Mutating a minibinder against an anti-sigma factor antagonist

The target was the anti-sigma factor antagonist of Nonomuraea fuscirosea.

Target sequence: MDDPEEMVCVVSMSVDGRAWIVQVHGFMDFRHAALLREQVDAVLRGAHVPVLIVDLSTVAFCDSSGLSALVYALRRCRNASTHLILTGVRGTQERWMTITGLSRIFDRRPNVTDALPAAAG

Starting binder sequence: MTKEEVRRAVEEYWRRQYENLKKIIKEVVEIFGLSREEEEEMMRNFEENVKKFEEEDIEYYQRLV

Predicted starting complex, target first:
């Protein structure tokens, strides 16, 4: 049986260098949510960009710890003057946002392409 | 598992989530500097939503038994 509870983050930078992209796979839960916080910290210590995209389209499960990690990302981005955008919000992460009334505090776009900053020129 | 055992398991899971979700809401209140009135409204809506969504989970998982 596959372990559906594994979590992996894949970090990349947009082609034009204006966005960090953190793609989250698997279970964003109490056992693994620290990984997202670590990746956000690492990205924000690197080259400053105007946008951080956290792509949740391949998250299979999210609990309250996962939501907490997203709020952590929001605080860190605000402090760094980086705009946080969430993409692919659905399933359990969307459900937790509804339950808490936090849907409107996150800038949400359907996918990474829609979240990329406009090209210069 | 019986339907009653399913209910107890779901209720225990939600009890743990409830504690964390309260902390998250208070953190957001701090981040955005929300008023006491705004915080109270958020908490009321949250409490109502917890009851609704927990019951939905109980019903969902009881159908699997």
């Amino acid at each position: 049986m596959d372990d559906p509870e594994e979590m992996v983050c894949v970090v990349s930078m947009s082609v034009d260098g204006r966005a960090w992209i953190v793609q989250v796979h698997g279970f964003m839960d109490f056992r693994h949510a620290a990984l997202l916080r670590e990746q956000v910290d690492a990205v924000l210590r690197g080259a400053h960009v105007p946008v951080l995209i956290v792509d949740l389209s391949t998250v299979a499960f999210c609990d309250s710890s996962g939501l907490s990690a997203l709020v952590y990302a929001l605080r860190r981005c605000r402090n760094a003057s980086t705009h946080l955008i969430l993409t692919g919000v659905r399933g359990t992460q969307e459900r937790w946002m509804t339950i808490t009334g936090l849907s409107r505090i996150f800038d949400r776009r359907p996918n990474v392409t829609d979240a990329l900053p406009a090209a210069a020129g | 598992m019986t339907k009653e055992e399913v209910r107890r398991a779901v209720e225990e899971y939600w009890r743990r989530q409830y504690e964390n979700l309260k902390k998250i809401i208070k953190e957001v209140v701090e981040i955005f500097g929300l008023s006491r009135e705004e915080e109270e409204e958020m908490m009321r809506n949250f409490e109502e939503n917890v009851k609704k969504f927990e019951e939905e989970d109980i019903e969902y998982y009881q159908r699997l038994v």

All structures and outcomes described here were predicted by computation and have not been verified by measurement.

The first mutant was Ile24→Phe + Ile31→Leu, in the binder's first helix. Ile24 had rested against the target's Ser64, Leu67 and Ser68, and Ile31 against Arg75 and Arg78. The predicted change in binding was a large decrease, so the starting design remained the baseline, the best design so far. Phe24 reached toward the target's Val71, Thr100 and Leu102, Leu31 lost Arg78, and the binder's Gln17 lost its hydrogen bonds to Ser64. The bulky ring may have displaced the helix, though either mutation could have been responsible.

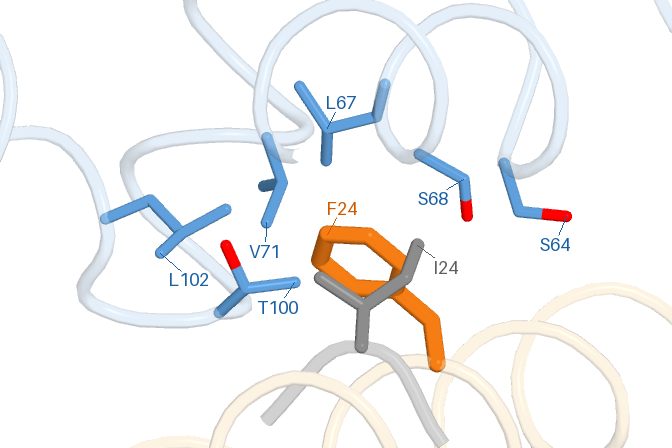
Ile24→Phe near Ser64, Leu67 and Val71, with the old side chain gray, the new one orange and the target's residues blue. In every panel, a dashed line is a polar contact in that particular model; the text goes by what most predictions agree on, which may be fewer bonds.

Asn49→His, in the second helix, replaced an amide that hydrogen-bonded to the target's backbone at Thr98 and Ile99. Against the baseline, its modelled binding was judged worse. His49 still touched Ile99 but made neither bond, suggesting that the ring could not reproduce the amide's geometry.

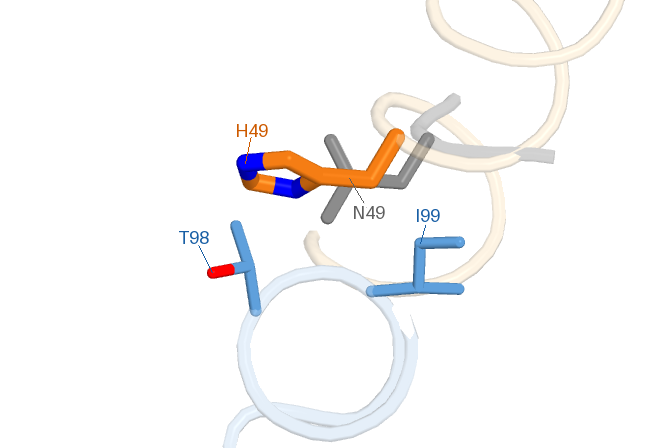
Asn49→His beside the target's Thr98 and Ile99.

Tyr13→Phe + Phe53→Met changed a first-helix ring lying on the target's Trp96 and a second-helix ring lying on Arg95 and Ile99. The pair lowered predicted affinity. Both new residues kept those partners, so the contacts did not explain the loss.

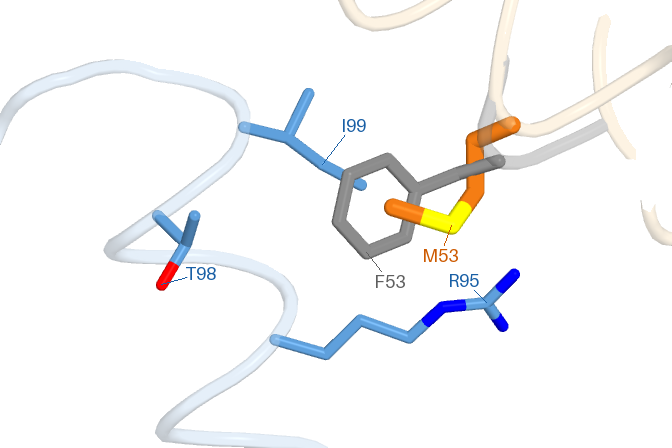
Phe53→Met with the target's Arg95, Thr98 and Ile99.

Ile24→Tyr + Glu27→Asp altered the isoleucine beside the target's Ser64, Leu67 and Ser68, and a glutamate that touched Val71 and formed a salt bridge with Arg75. The computed effect on binding was a decrease. Tyr24 hydrogen-bonded to the Ser64 backbone, but the binder's Gln17 and Asn20 each lost a bond to that serine. Asp27 appeared too short to reach Arg75 well, so both mutations may have contributed.

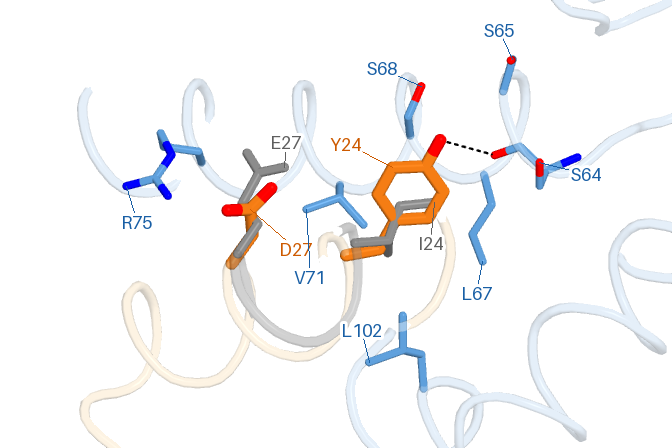
Ile24→Tyr + Glu27→Asp facing the target's Ser64, Ser68, Val71 and Arg75.

Phe46→Tyr added a hydroxyl to a second-helix ring seated on the target's Ile99 and Thr100. Its predicted binding was judged far worse than the baseline's. Tyr46 kept Ile99 but lost Thr100, perhaps because this snug site could not accommodate a polar tip.

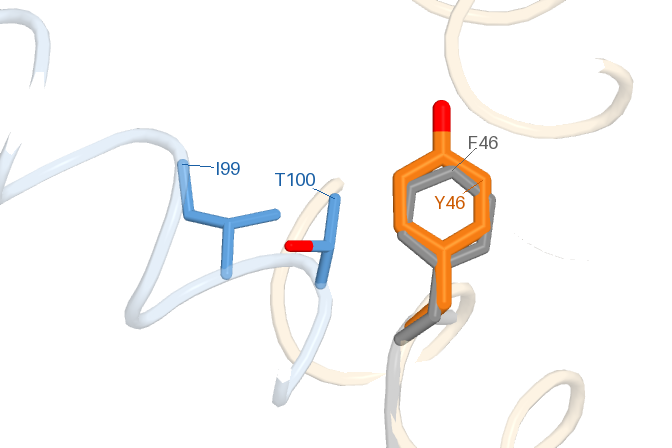
Phe46→Tyr next to the target's Ile99 and Thr100.

Gln17→Asn + Phe53→Gln shortened a first-helix amide that bonded to the target's Ser64 and touched Trp96, and removed the ring on Arg95 and Ile99. Together they lowered expected affinity. Asn17 held the Ser64 side chain but lost its backbone. Gln53 kept the ring's partners, though probably with less hydrophobic cover.

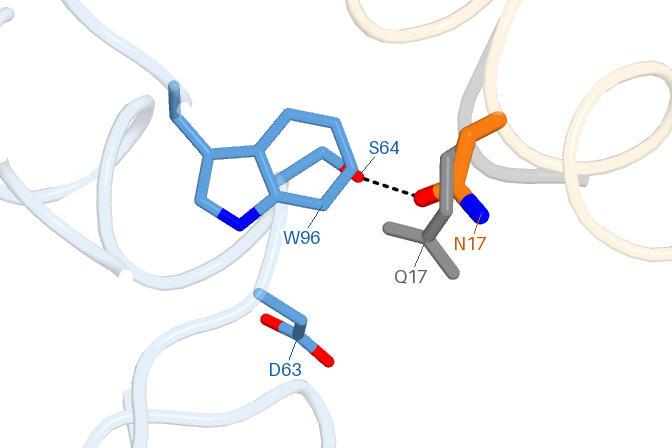
Gln17→Asn among the target's Asp63, Ser64 and Trp96.

Phe32→Tyr modified a first-helix ring that met the target's Leu74, Arg78 and Ile105. Essentially no change in binding was predicted, and the mutation was not kept. Tyr32 had the same partners, so its hydroxyl may have pointed into solvent.

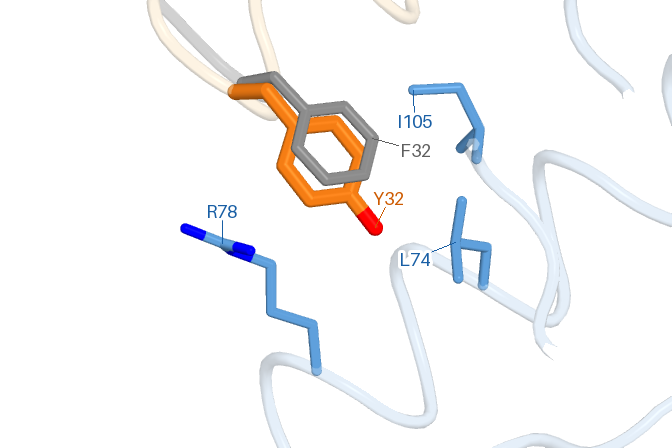
Phe32→Tyr with the target's Leu74, Arg78 and Ile105.

Glu27→Arg reversed the charge of the residue paired with the target's Arg75. Compared with the baseline, its computed binding was judged worse. Arg27 retained the target's Val71 and gained a hydrogen bond to Ser68, which presumably could not offset trading a salt bridge for neighbouring positive charges.

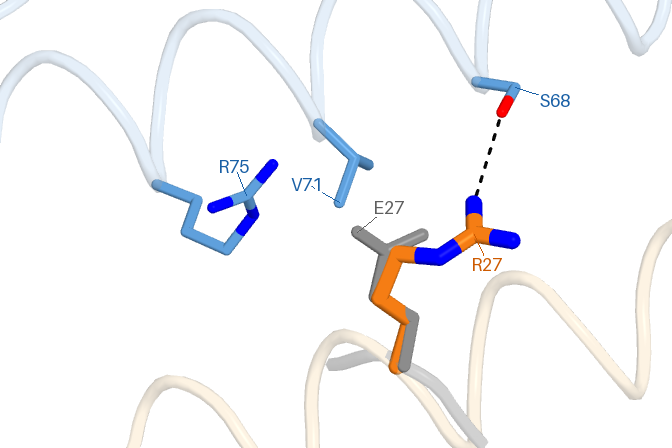
Glu27→Arg near the target's Ser68, Val71 and Arg75.

Gln17→Asn + Phe53→Tyr again changed the amide at the target's Ser64 and the ring on Arg95 and Ile99. Predicted affinity stayed about level, and the baseline was unchanged. Asn17 made both bonds to Ser64, the binder's Asn20 added one to its backbone, and Tyr53 preserved the ring's contacts. This mutant differed from Gln17→Asn + Phe53→Gln only at position 53, suggesting that an aromatic ring suited that site better than an amide.

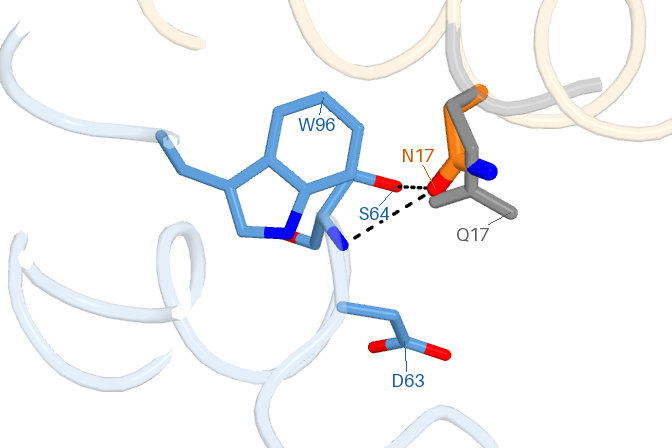
Gln17→Asn beside the target's Asp63, Ser64 and Trp96.

Met42→Glu replaced a second-helix residue that only grazed the target's Thr100, Gly101 and Leu102. The modelled change in binding was a large decrease. Glu42 made little contact, and the binder's Gln17 lost its bond to the target's Ser64 backbone. A charge may have been costly in these largely nonpolar surroundings, or methionine may have supported the binder's own fold.

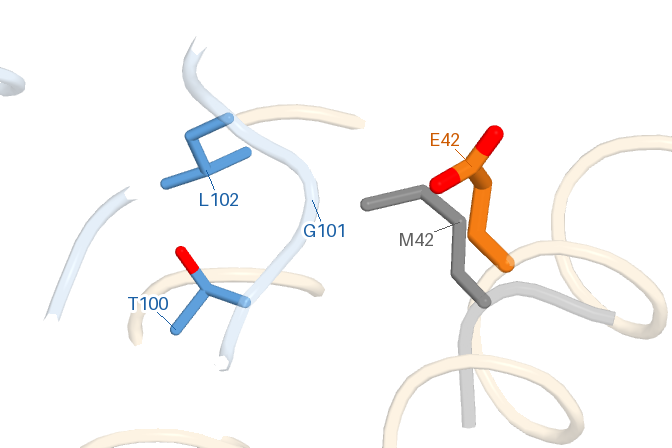
Met42→Glu near the target's Thr100, Gly101 and Leu102.

Trp14→Tyr exchanged a large first-helix ring that leaned on the target's Trp96 and Ile99. Its predicted binding was judged better, and it became the baseline. Tyr14 kept Trp96 and hydrogen-bonded to the target's Arg95. Elsewhere in the binder, the Phe53 backbone also bonded to Arg95, and Val50 met Ile99. The smaller ring likely let the second helix settle closer.

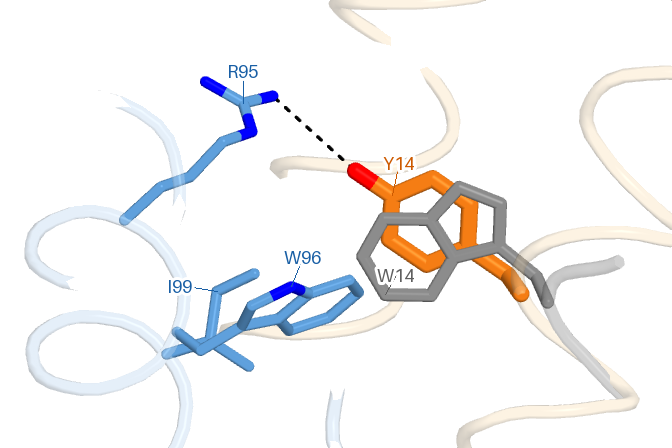
Trp14→Tyr with the target's Arg95, Trp96 and Ile99.

Glu27→Ile + Asp57→Ile removed two acids. In this baseline, Glu27 touched the target's Val71, and Asp57, on the second helix, formed a salt bridge with Arg95. The pair sharply lowered predicted affinity. Ile27 kept Val71, but Ile57 found no lasting partner, and the binder's Phe53 lost its backbone bond to Arg95. Leaving that arginine without its countercharge was a plausible cause.

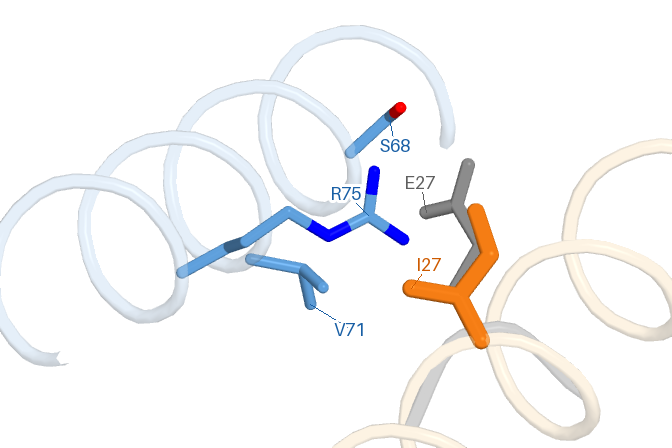
Glu27→Ile facing the target's Ser68, Val71 and Arg75.

Phe53→Trp + Asp57→Leu changed two partners of the target's Arg95, the first of which also touched Thr98 and Ile99. The expected effect on binding was a large decrease. Trp53 traded Thr98 for the target's Trp96, the salt bridge disappeared, and the binder's Asn49 lost its bond to Ile99. This again implicated the loss of Asp57, although that residue was never mutated alone.

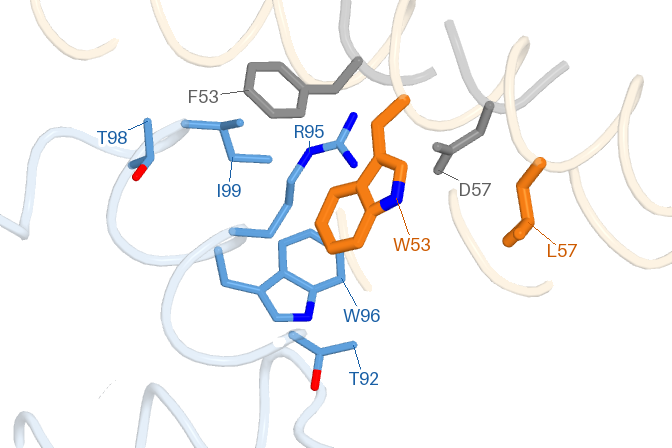
Phe53→Trp + Asp57→Leu around the target's Arg95, Trp96, Thr98 and Ile99.

Ile24→Ser + Phe53→Tyr shrank the residue on the target's Ser64, Leu67 and Ser68, and added a hydroxyl to the ring on Arg95, Thr98 and Ile99. The pair raised predicted affinity and joined Tyr14 in the baseline. Ser24 hardly reached the target, while Tyr53 kept its packing but lost the backbone bond to Arg95. The binder's Asn20 gained a hydrogen bond to the target's Ser65. A small residue at 24 may have eased the helix's approach, but neither mutation could be credited alone.

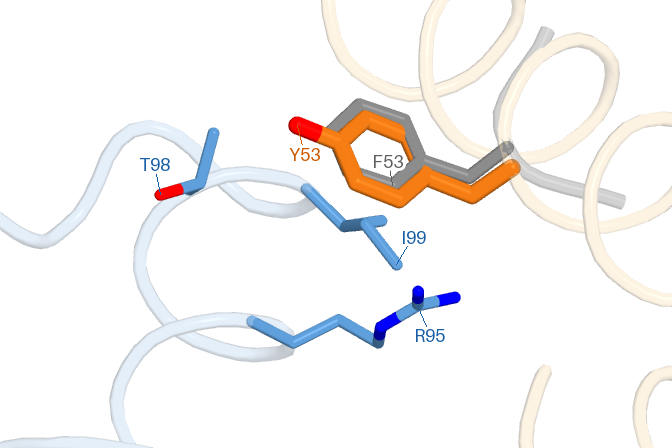
Phe53→Tyr beside the target's Arg95, Thr98 and Ile99.

Glu30→Arg reversed a first-helix charge that formed a salt bridge with the target's Arg75. The computed change in binding was negligible, and Glu30 was retained. Arg30 made no stable contact, so this bridge seemed dispensable, perhaps because the binder's Glu27 also paired with Arg75.

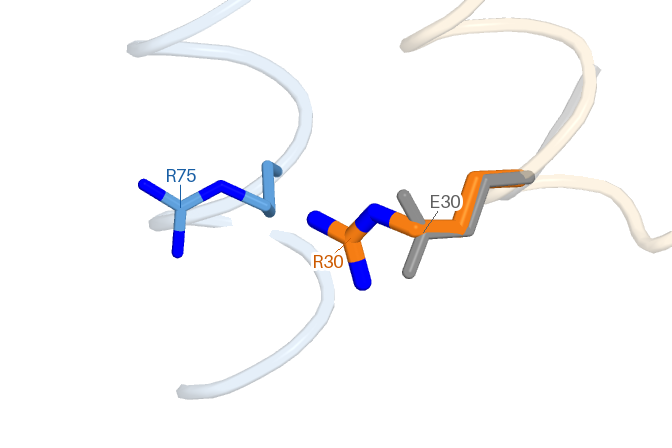
Glu30→Arg near the target's Arg75.

Gln17→Asn + Leu21→Gln altered the amide bonded to the target's Ser64 and a first-helix leucine nestled among Ser64, Trp96 and Thr100. Its modelled binding was judged far worse than the baseline's. Both positions kept their partners, though the binder's Val50 slipped off the target's Ile99. The contacts explained little, but burying a polar amide in place of leucine may have been costly.

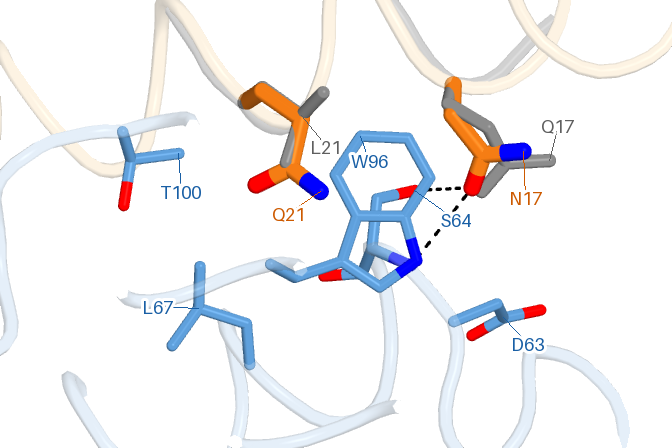
Gln17→Asn + Leu21→Gln among the target's Ser64, Trp96 and Thr100.

Gln17→Phe + Phe46→Leu replaced the amide at the target's Ser64 and the ring on Ile99 and Thr100. Relative to the baseline, this greatly lowered predicted affinity. Phe17 touched the target's Asp63, Ser64 and Trp96 without hydrogen bonds, Leu46 lost Ile99, and the binder's Tyr13 and Tyr14 both left Trp96. Lost polar anchoring and looser packing probably both mattered.

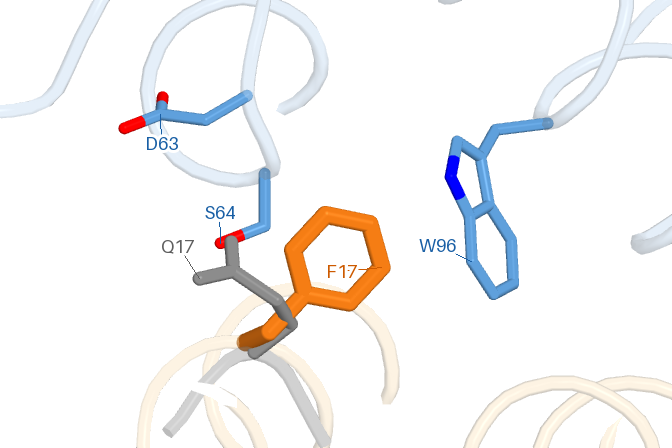
Gln17→Phe with the target's Asp63, Ser64 and Trp96.

The best design overall carried Trp14→Tyr + Ile24→Ser + Phe53→Tyr. It was predicted to bind better than the starting design, with a confidently modelled interface.

Final binder sequence: MTKEEVRRAVEEYYRRQYENLKKSIKEVVEIFGLSREEEEEMMRNFEENVKKYEEEDIEYYQRLV

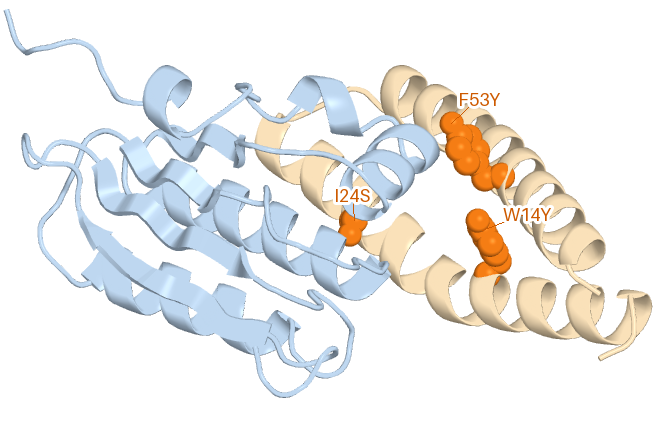
The whole final complex, with the target pale blue, the binder pale orange and the side chains that differ from the start as orange spheres.

The predictions favored a binder that covered the target's Trp96, Ile99 and Thr100 with hydrophobic and aromatic side chains: leucine at 21, phenylalanine at 46, and tyrosines at 13, 14 and 53. Of the mutations kept, only Trp14→Tyr was shown to help on its own. Around that patch, they favored binder amides at 17 and 20 for the target's Ser64 and Ser65, asparagine at 49 for the backbone of Thr98 and Ile99, and acids at 27 and 57 for Arg75 and Arg95. Binder position 24 accommodated a small serine, while 30 tolerated arginine and 32 tyrosine.

The single substitutions to avoid in the binder were tyrosine at 46, glutamate at 42, histidine at 49 and arginine at 27. With less certainty, because they came in pairs, the predictions also disfavored large rings at 17 or 24, a polar residue at 21 and removal of the acid at 57.